# A nanobody against a Bacteroidota plasmid stabilization protein

The target was a plasmid stabilization protein from Bacteroidota, or possibly one domain of it. The binding site spanned an N-terminal helix, neighboring strands and loops, and a helical stretch near the C-terminus. All structures and binding outcomes described here came from computer prediction, not experiment.

Target sequence: MARKIIWSNQAQQDRKEILKFWFIKTRSKAYSKILNQQFNYSIKLLQTHPYIGKSTNIEEIKIKIVRDYFLIYKFNEKELIIISLWDSRQDPIQLKELIS

Starting nanobody sequence: QVQLQESGGGVVGPGGSLRLACAFSGRTERLNTIAWFRQTPGEERDFVAAIYWIVGITSYGDFVEGRFTITRDNAKNTVNLQMNFLKPEDTADYYCAARMGPNQGGRYDYWGQGTQVTVSS

Backbone model:
């Protein structure tokens, strides 16, 4: 049985704002649609392979890179919890080194 | 919507320590990150340290080299920057800044007024 995907309230709002930002910026749904598909693909991969993300300085919290975004998550045997989505380009060098 | 106030700046000799505090108030429901930046006159702002409010992940600029530690105090709505082994090149105005999730668009939208740190040789 695949893990249940749980989007936190924060992550739901983050995704909505990210997709809205790109729709407004590009005046088209094209990139927002591609980006959302890549979020969904990555989450599907994490459902079965949640250990592939990078570790952080907080135990249990992992990061997967999706395009220019960090997908912040945690998991157990039953659940994959999407905690937040962040724009990685705004992040300092050290967080990028955690992931590379 | 969010107000930031820095404190704790001052003058110290090389190798000394200072503890900066950033007190914040206002609407914090979407708070993503509190960060410290520094600036010397005529230069761009340098990233010092950040703490991601909800999860507690921290990040540091390369020049920090393990000398600074950023922490949060939820009870006091503050973020602290402990600065140890200070060098003359750490002399700058230090600013705290906040961004709301998901931080796209590249900007910290809320800034404090700054606190001066001077490391005299």
């Amino acid at each position: 049985m695949a893990r249940k995907i749980i989007w936190s309230n924060q992550a739901q709002q983050d995704r909505k704002e990210i997709l809205k930002f790109w729709f407004i910026k590009t005046r088209s749904k094209a990139y927002s649609k591609i980006l959302n598909q890549q979020f969904n693909y990555s989450i599907k991969l994490l459902q079965t392979h949640p250990y592939i993300g990078k570790s952080t300085n907080i135990e249990e919290i992992k990061i997967k890179i999706v395009r220019d975004y960090f997908l912040i998550y945690k998991f157990n045997e039953k659940e994959l919890i999407i905690i937040s989505l962040w724009d990685s380009r705004q992040d300092p060098i050290q967080l990028k080194e955690l992931i590379s | 919507q969010v107000q930031l106030q820095e404190s704790g700046g001052g003058v110290v000799g090389p190798g000394g320590s200072l503890r900066l505090a950033c007190a914040f108030s206002g609407r914090t429901e979407r708070l993503n990150t509190i960060a410290w930046f520094r600036q010397t006159p005529g230069e761009e702002r340098d990233f010092v340290a950040a703490i991601y409010w909800i999860v507690g992940i921290t990040s540091y600029g390369d020049f920090v080299e393990g000398r600074f530690t950023i922490t949060r105090d939820n009870a006091k709505n503050t973020v602290n920057l402990q600065m140890n082994f200070l060098k003359p090149e750490d002399t700058a105005d230090y600013y705290c800044a906040a961004r709301m999730g998901p931080n796209q668009g590249g900007r910290y939208d809320y800034w404090g007024q700054g606190t001066q740190v001077t490391v005299s040789s």

Residues are numbered sequentially along each chain, without an antibody numbering scheme. The binder's three variable loops are called CDR1, CDR2 and CDR3. Each candidate was made from the running best, initially the starting nanobody, and compared with it.

## CDR2 and the surface around target Trp86

The first candidate combined Y52N, G56V, S59D and G105Y, and was predicted to be very harmful to binding. Binder Tyr52 had rested against target Trp86 and Leu95 and hydrogen-bonded to Asp91, while the other replaced residues only grazed the target. The candidate could not be placed reliably on the target, so no single substitution could be blamed.

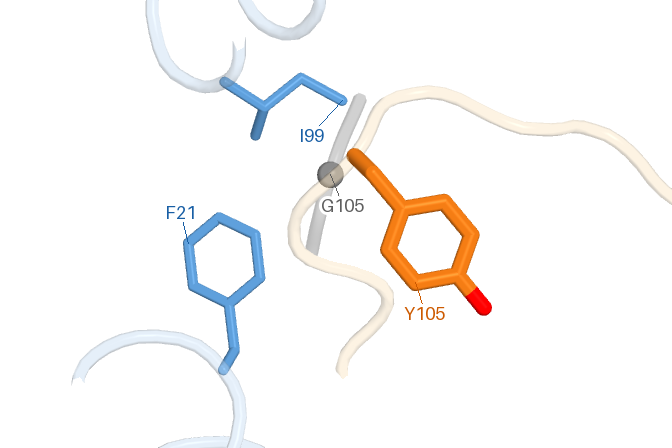
G105Y is shown near target Phe21 and Ile99, with the old side chain in gray, the new one in orange and target residues in blue. In every panel, a dashed line is a polar contact in that particular model; the discussion ignores those that don't recur across predictions.

With Y52N alone, computed binding went up. The smaller Asn52 kept its contact with target Trp86 but gave up Leu95 and Asp91, and the nanobody shifted. Binder Thr33 now hydrogen-bonded to target Trp86 and binder Phe37 reached target Gln90, although binder Arg30 lost target Gln10, Gln13 and Asp14. Removing the bulky ring may have let the binder settle more comfortably. This candidate became the running best.

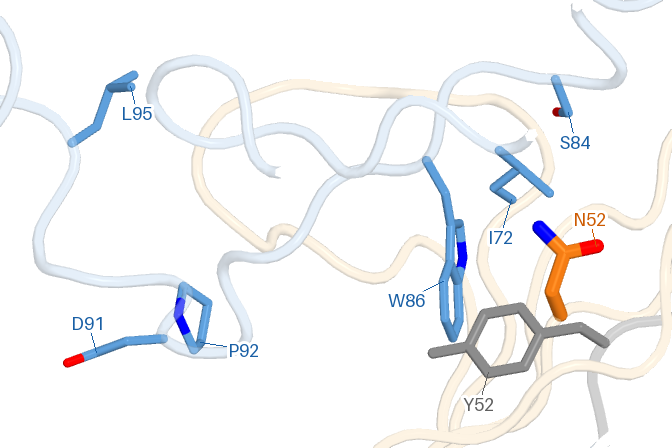
Y52N is shown with target Trp86, Asp91, Pro92 and Leu95.

I57L, also in CDR2, was predicted to destabilize the complex severely. Leucine touched the same target residues as isoleucine: Thr56, Ile58, Ile72 and Trp86. Elsewhere, binder Phe37, Glu44 and Ala50 lost their contacts with target Gln90, Ile93 and Trp86, respectively. Moving the side chain's branch point may have disturbed the fit, but the local contacts did not explain so large an effect.

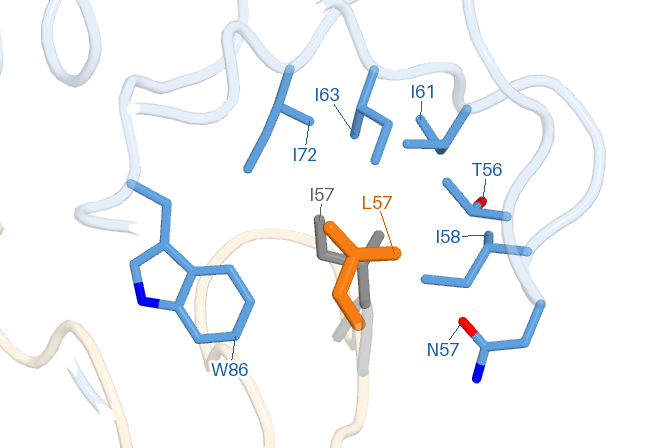
I57L is shown among target Thr56, Ile58, Ile72 and Trp86.

## The CDR3 tip and its supporting loops

A candidate carrying N32M, I57L, Q104Y and G105H was expected to be a stronger binder. The pose shifted and CDR3 exchanged partners. Binder Gln104 had lain against target Phe21, Trp22 and Tyr69, whereas Tyr104 met Asp87, Arg89 and Pro92, and its backbone hydrogen-bonded to Asp87. Binder His105 took up the contact with target Phe21. In CDR1, Met32 reached target Asp14, where asparagine had only brushed Trp86.

Binder Pro102 also gained a backbone-to-backbone hydrogen bond with target Asp87, Asn103 bonded to the backbone of target Glu17, and Arg30 recovered its salt bridge with target Asp14. Leu57 kept the contacts of Ile57, and its earlier penalty was apparently either absent or outweighed in this setting. All four substitutions were carried forward, with the credit undivided.

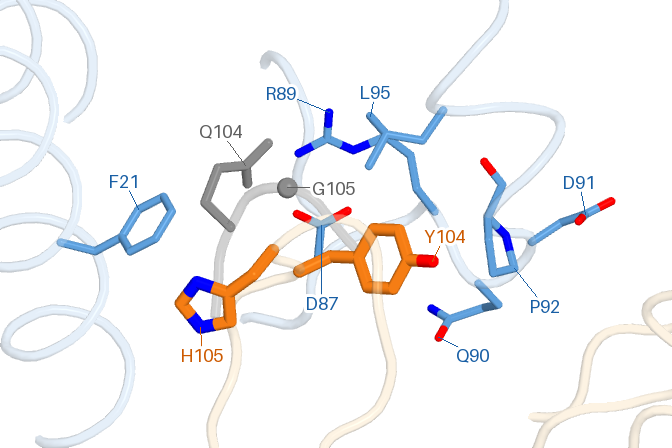
Q104Y and G105H are shown with target Phe21, Asp87, Arg89 and Pro92.

The reversion N52Y sent computed binding sharply down. Tyrosine kept the contact with target Trp86 and added Ile93, while binder Val55 traded target Ile72 for Trp86. Asparagine had now been favored over tyrosine in two backgrounds, which suggested that a large ring here hindered the overall fit despite touching more of the target.

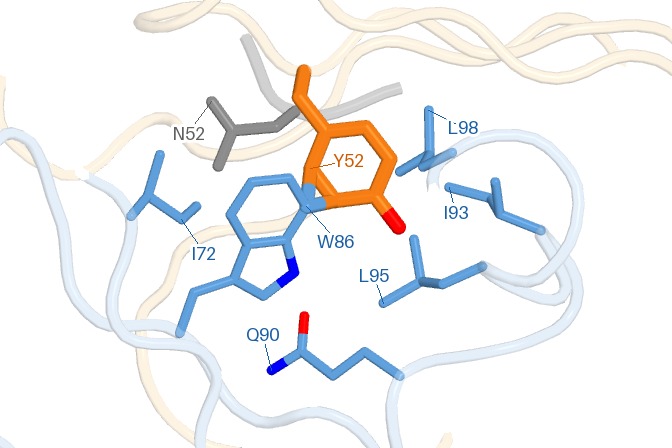
N52Y is shown with target Ile72, Trp86 and Ile93.

N103S, in CDR3, was predicted to be strongly harmful. Serine still touched target Phe21 and hydrogen-bonded to Tyr69, but lost asparagine's contact with Ile18 and its hydrogen bond to the Glu17 backbone. The salt bridge from binder Arg30 to target Asp14 also disappeared. Serine was probably too short to bridge the helix and Tyr69.

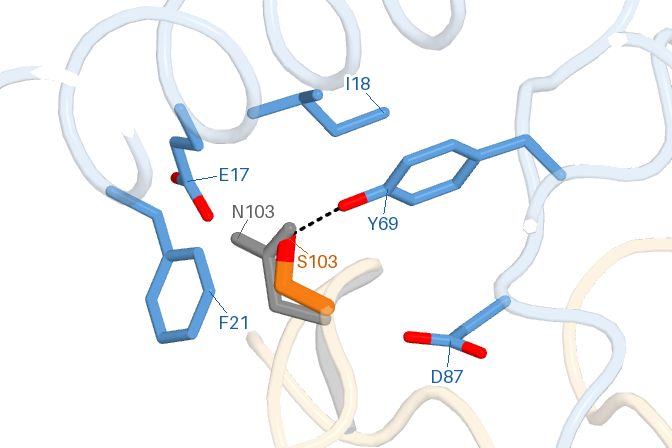
N103S is shown beside target Glu17, Ile18, Phe21 and Tyr69.

With Y104Q, the nanobody was expected to be a much weaker binder. Glutamine touched target Asp68 and Asp87, but the contacts with Arg89 and Pro92 were gone, as was the backbone hydrogen bond to Asp87. A flat aromatic ring can lie along an arginine side chain, and flexible glutamine was probably a poor replacement for that surface.

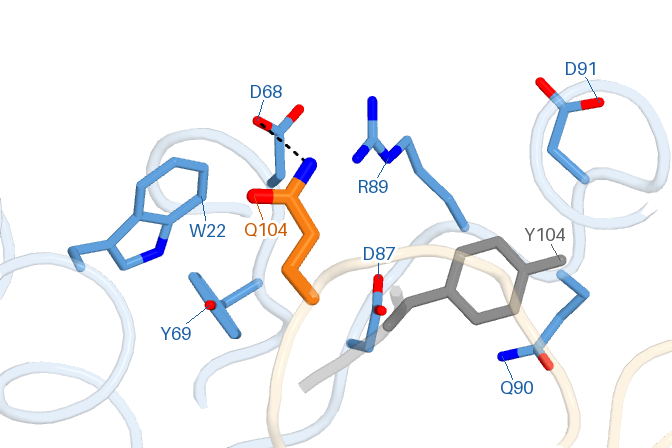
Y104Q is shown with target Asp68, Asp87 and Arg89.

Together, G56E and Y104H were predicted to destabilize the complex greatly. Binder Glu56, like the glycine before it, only skimmed target Ile58. His104 touched target Asp87 and Gln90 but lost Arg89, Pro92 and the backbone hydrogen bond. The resemblance to Y104Q pointed toward the smaller ring, although replacing glycine could also have strained CDR2.

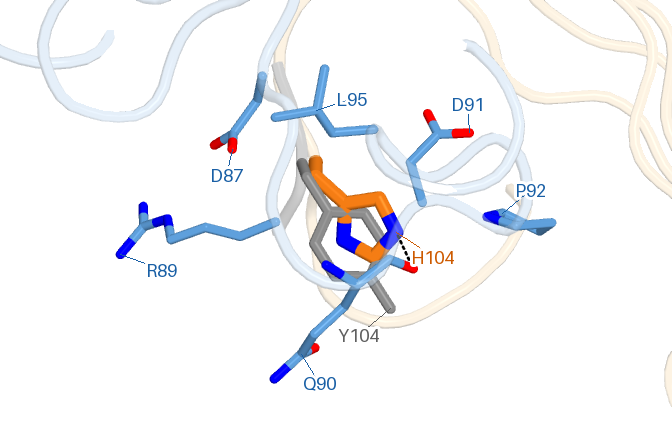
Y104H is shown with target Asp87, Arg89, Gln90 and Pro92.

## The target's C-terminal stretch and adjoining site

The pair T33L and Y108W was predicted to be helpful. In CDR1, Thr33 had hydrogen-bonded to target Trp86, whereas Leu33 lay against Gln90 and Pro92. In CDR3, Tyr108 had bonded to the backbone of target Gln90, whereas Trp108 met Leu95. The pose shifted, bringing binder Phe47 against target Lys96 and Ile99, and binder Ala50 against target Pro92.

Nonpolar side chains suit proline and leucine surfaces, so the broader hydrophobic contact plausibly outweighed the lost hydrogen bonds. Neither substitution was tested alone, and both entered the running best.

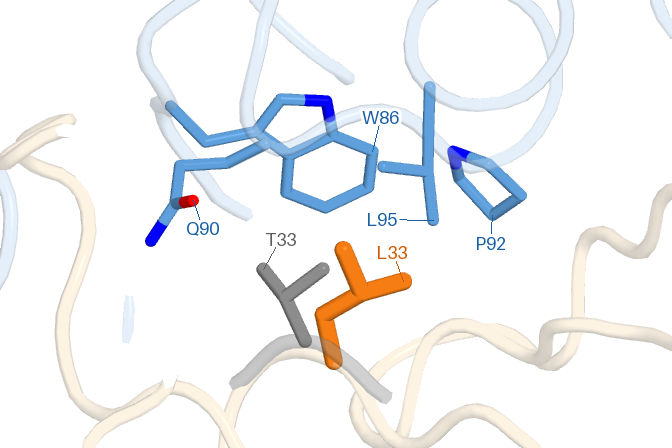
T33L is shown with target Trp86, Gln90, Pro92 and Leu95.

Computed binding fell steeply with L33R, R99L, P102S and Y104Q, and no dependable pose emerged. The replaced residues had covered much of the site. Binder Leu33 had touched target Pro92, Arg99 had hydrogen-bonded to target Gln90 and the Arg89 backbone, and Pro102 had nestled among target Asp14, Glu17, Ile18 and Trp86. Y104Q had been unfavorable by itself, but the share of the other substitutions remained unknown.

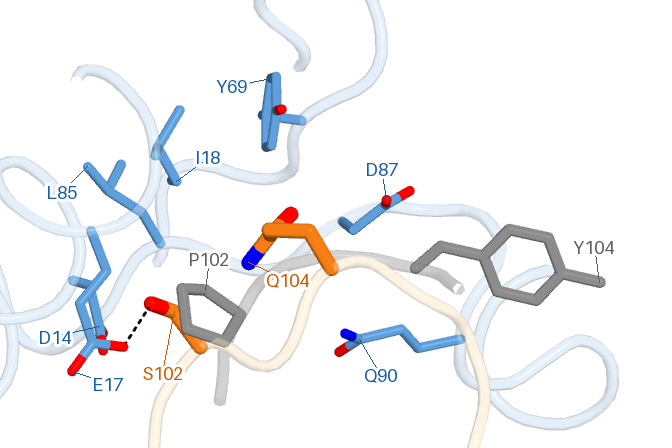
P102S and Y104Q are shown with target Asp14, Glu17, Ile18 and Asp87.

Y104W was predicted to destabilize the complex. Tryptophan kept tyrosine's contacts with target Asp87 and Arg89. Binder Pro102 gained a backbone hydrogen bond to target Gln90, but in and beside CDR2, Ile54 lost target Trp86 and Tyr60 lost its backbone bond to target Lys96. The larger ring may have nudged the whole binder. Alongside the glutamine and histidine candidates, this suggested that tyrosine's particular size and shape mattered.

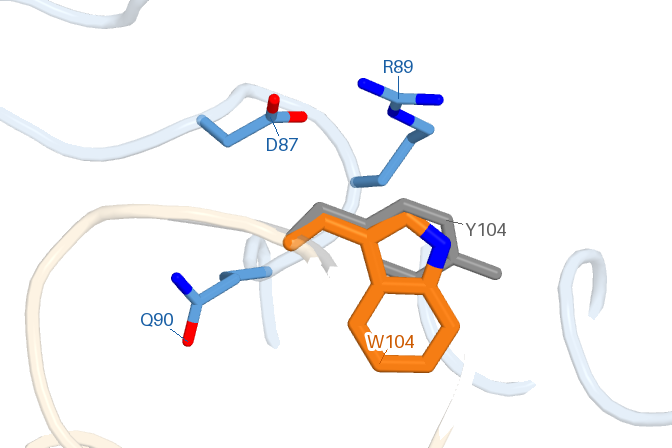
Y104W is shown beside target Asp87, Arg89 and Gln90.

The combination of I54Y, V55W, L57V and P102K was expected to give a far weaker binder, and its position on the target was uncertain. Binder Ile54 had touched target Gln10 and Trp86, Leu57 had met Thr56, Ile58 and Trp86, and Val55 had made only glancing contacts. Aromatic rings might have crowded CDR2, and lysine lacked the rigidity of Pro102, but these possibilities could not be separated.

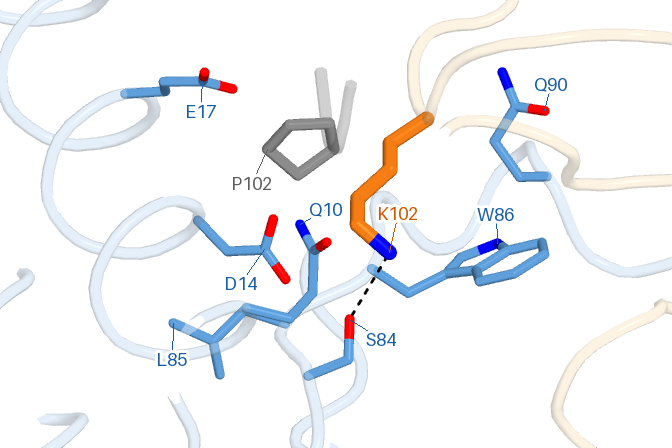
P102K is shown near target Asp14, Glu17 and Trp86.

With I51V and S59Q, computed binding went down. Binder Ile51 had scarcely reached target Pro92, and valine made no lasting contact. Binder Ser59 had touched target Pro92 and Ile93 and hydrogen-bonded to the Pro92 backbone, whereas the longer glutamine bonded to Asp91 instead. Binder Leu33 also lost target Gln90 and Pro92, and binder Phe47 exchanged target Lys96 for Pro92. A short polar residue may have allowed a closer approach, though I51V could have contributed.

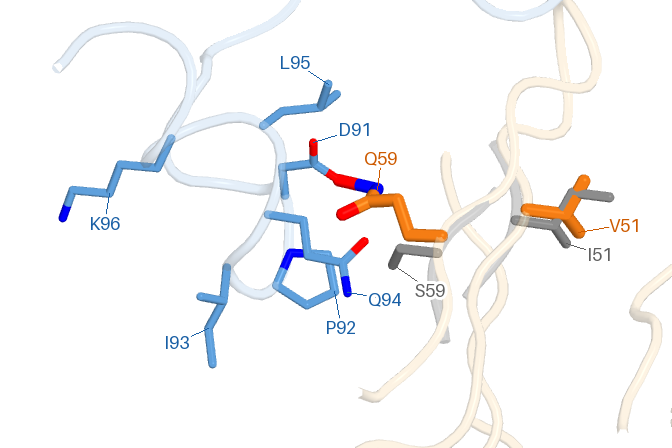
S59Q and I51V are shown with target Asp91, Pro92 and Ile93.

## The pocket beside target Glu17 and Tyr69

G56V with N103G was predicted to be highly harmful and yielded no trustworthy pose. Binder Gly56 had been marginal to the interface, but Asn103 had touched target Ile18 and Phe21 and bonded to Tyr69 and the Glu17 backbone. Glycine could supply none of those side-chain interactions. That fitted the serine result, although Val56 might have added to the damage.

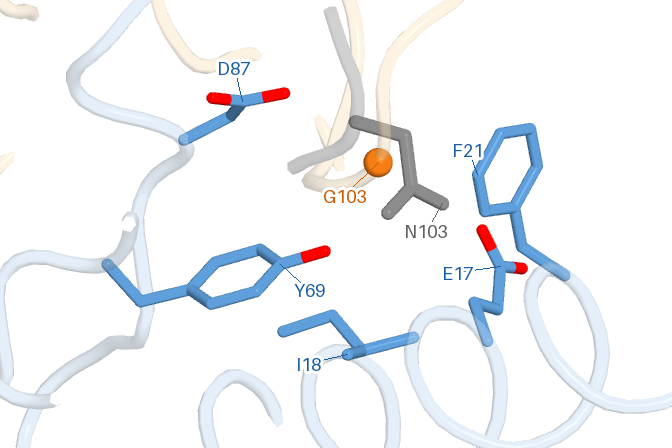
N103G is shown with target Glu17, Ile18, Phe21 and Tyr69.

N103D caused a large drop in computed binding. Aspartate, nearly identical to asparagine in shape, kept the contacts with target Ile18 and Phe21 and the hydrogen bonds to Tyr69 and Gln90. It lost the bond to the Glu17 backbone, and binder Arg30 again lost its salt bridge with target Asp14.

Asparagine's amide can donate a hydrogen bond to a backbone carbonyl, which charged aspartate cannot do. The negative charge was probably also unwelcome near target Glu17 and Asp87. Taken with serine and glycine, this implied a need for both reach and a neutral donor.

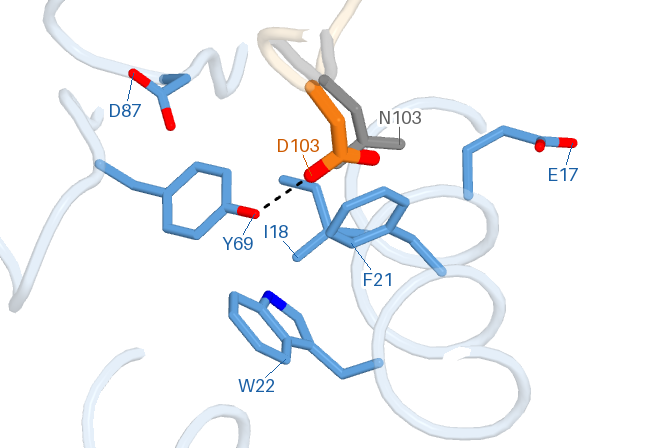
N103D is shown with target Glu17, Ile18, Tyr69 and Asp87.

## The central surface from target Trp86 to Leu95

The set L33W, G56Y, G101H and W108Y was predicted to destabilize the complex substantially. The nanobody adopted a different pose. Binder Trp33 left target Pro92 and reached Phe70, Ser88 and the Asp87 backbone, while Tyr108 exchanged target Leu95 for a bond to the Gln90 backbone. Binder His101 gave up glycine's backbone bond to target Gln90 and bonded to Asp14 and Ser84, and Tyr56 found no steady partner. The added bulk may have been incompatible with the earlier fit, and the new contacts did not compensate.

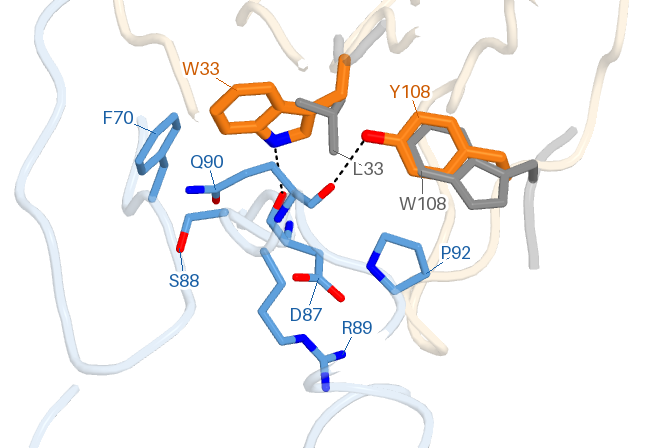
L33W and W108Y are shown with target Phe70, Asp87, Gln90 and Pro92, with the old binder laid onto the new pose.

A nanobody with I51V, V55W, L57A and P102V was expected to be a considerably weaker binder. Binder Trp55 reached target Thr56, Ile61, Ile63 and Ile72, but Ala57 lost leucine's contacts with Thr56 and Trp86, and Val51 had no stable partner. Val102 kept proline's neighbors and made backbone bonds to target Glu17 and Gln90, but lost the one to Asp87. Binder residues 33, 50 and 52 all parted from target Pro92. Any of these losses might have outweighed the tryptophan's gains.

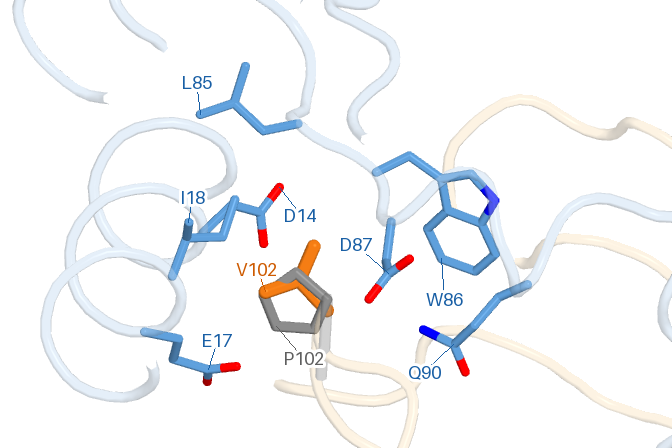
P102V is shown among target Asp14, Glu17, Ile18, Trp86 and Asp87.

A50F, in CDR2, was predicted to be harmful. Alanine had sat against target Pro92, whereas phenylalanine met Asp91 and Leu95. Binder Leu33 lost target Pro92, and binder Phe47 lost target Lys96 and Ile99. The ring probably acted as a wedge where a methyl group had let the surfaces close.

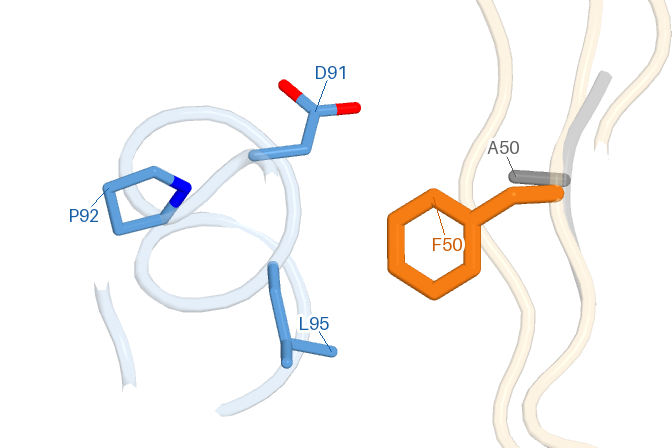
A50F is shown with target Asp91, Pro92 and Leu95.

## What the target wants from a binder

The best design overall carried N32M, T33L, Y52N, I57L, Q104Y, G105H and Y108W. It was expected to be a far stronger binder than the starting nanobody, and its interface was predicted with confidence.

Final nanobody sequence: QVQLQESGGGVVGPGGSLRLACAFSGRTERLMLIAWFRQTPGEERDFVAAINWIVGLTSYGDFVEGRFTITRDNAKNTVNLQMNFLKPEDTADYYCAARMGPNYHGRWDYWGQGTQVTVSS

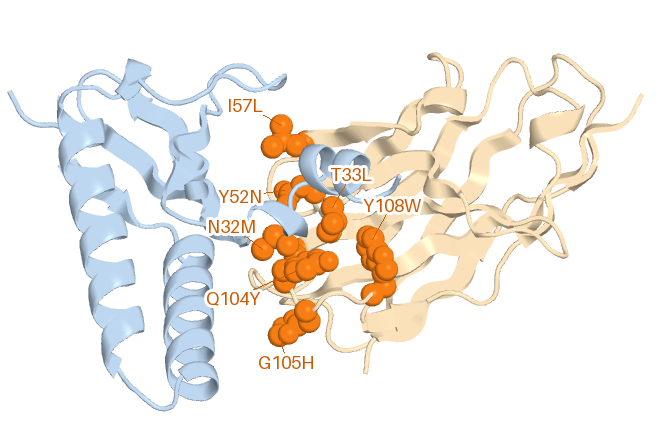
The whole final complex is shown with the target in pale blue, the binder in pale orange and the side chains that differ from the start as orange spheres.

The predictions favored a closely fitted CDR3 tip. Single substitutions supported a neutral amide at binder position 103, bridging target Tyr69 and the Glu17 backbone, and tyrosine at 104, against target Asp87 and Arg89. Binder Pro102 joined the target's N-terminal helix to Trp86 and Asp87, His105 covered target Phe21, Arg99 bonded to target Gln90, and Arg30 paired with target Asp14 and Glu17, although none was tested individually.

Around target Trp86 and Pro92, the predictions favored compact binder residues: Ala50, Asn52 and, less certainly, Ser59. Nonpolar side chains completed the interface, with binder Met32, Ile54 and Leu57 on target Trp86, Leu33 on target Pro92, and Trp108 and the framework's Phe37 and Phe47 along target Leu95 to Ile99. Leu57 was favored only in combination.

The predictions argued against aromatic bulk at binder positions 50 and 52, a shorter or acidic residue at 103, and glutamine or tryptophan at 104. Every candidate that replaced binder Gly56 or Pro102 also fared badly, though always with other substitutions present. New local contacts were a poor bargain when the binder lost its fit elsewhere.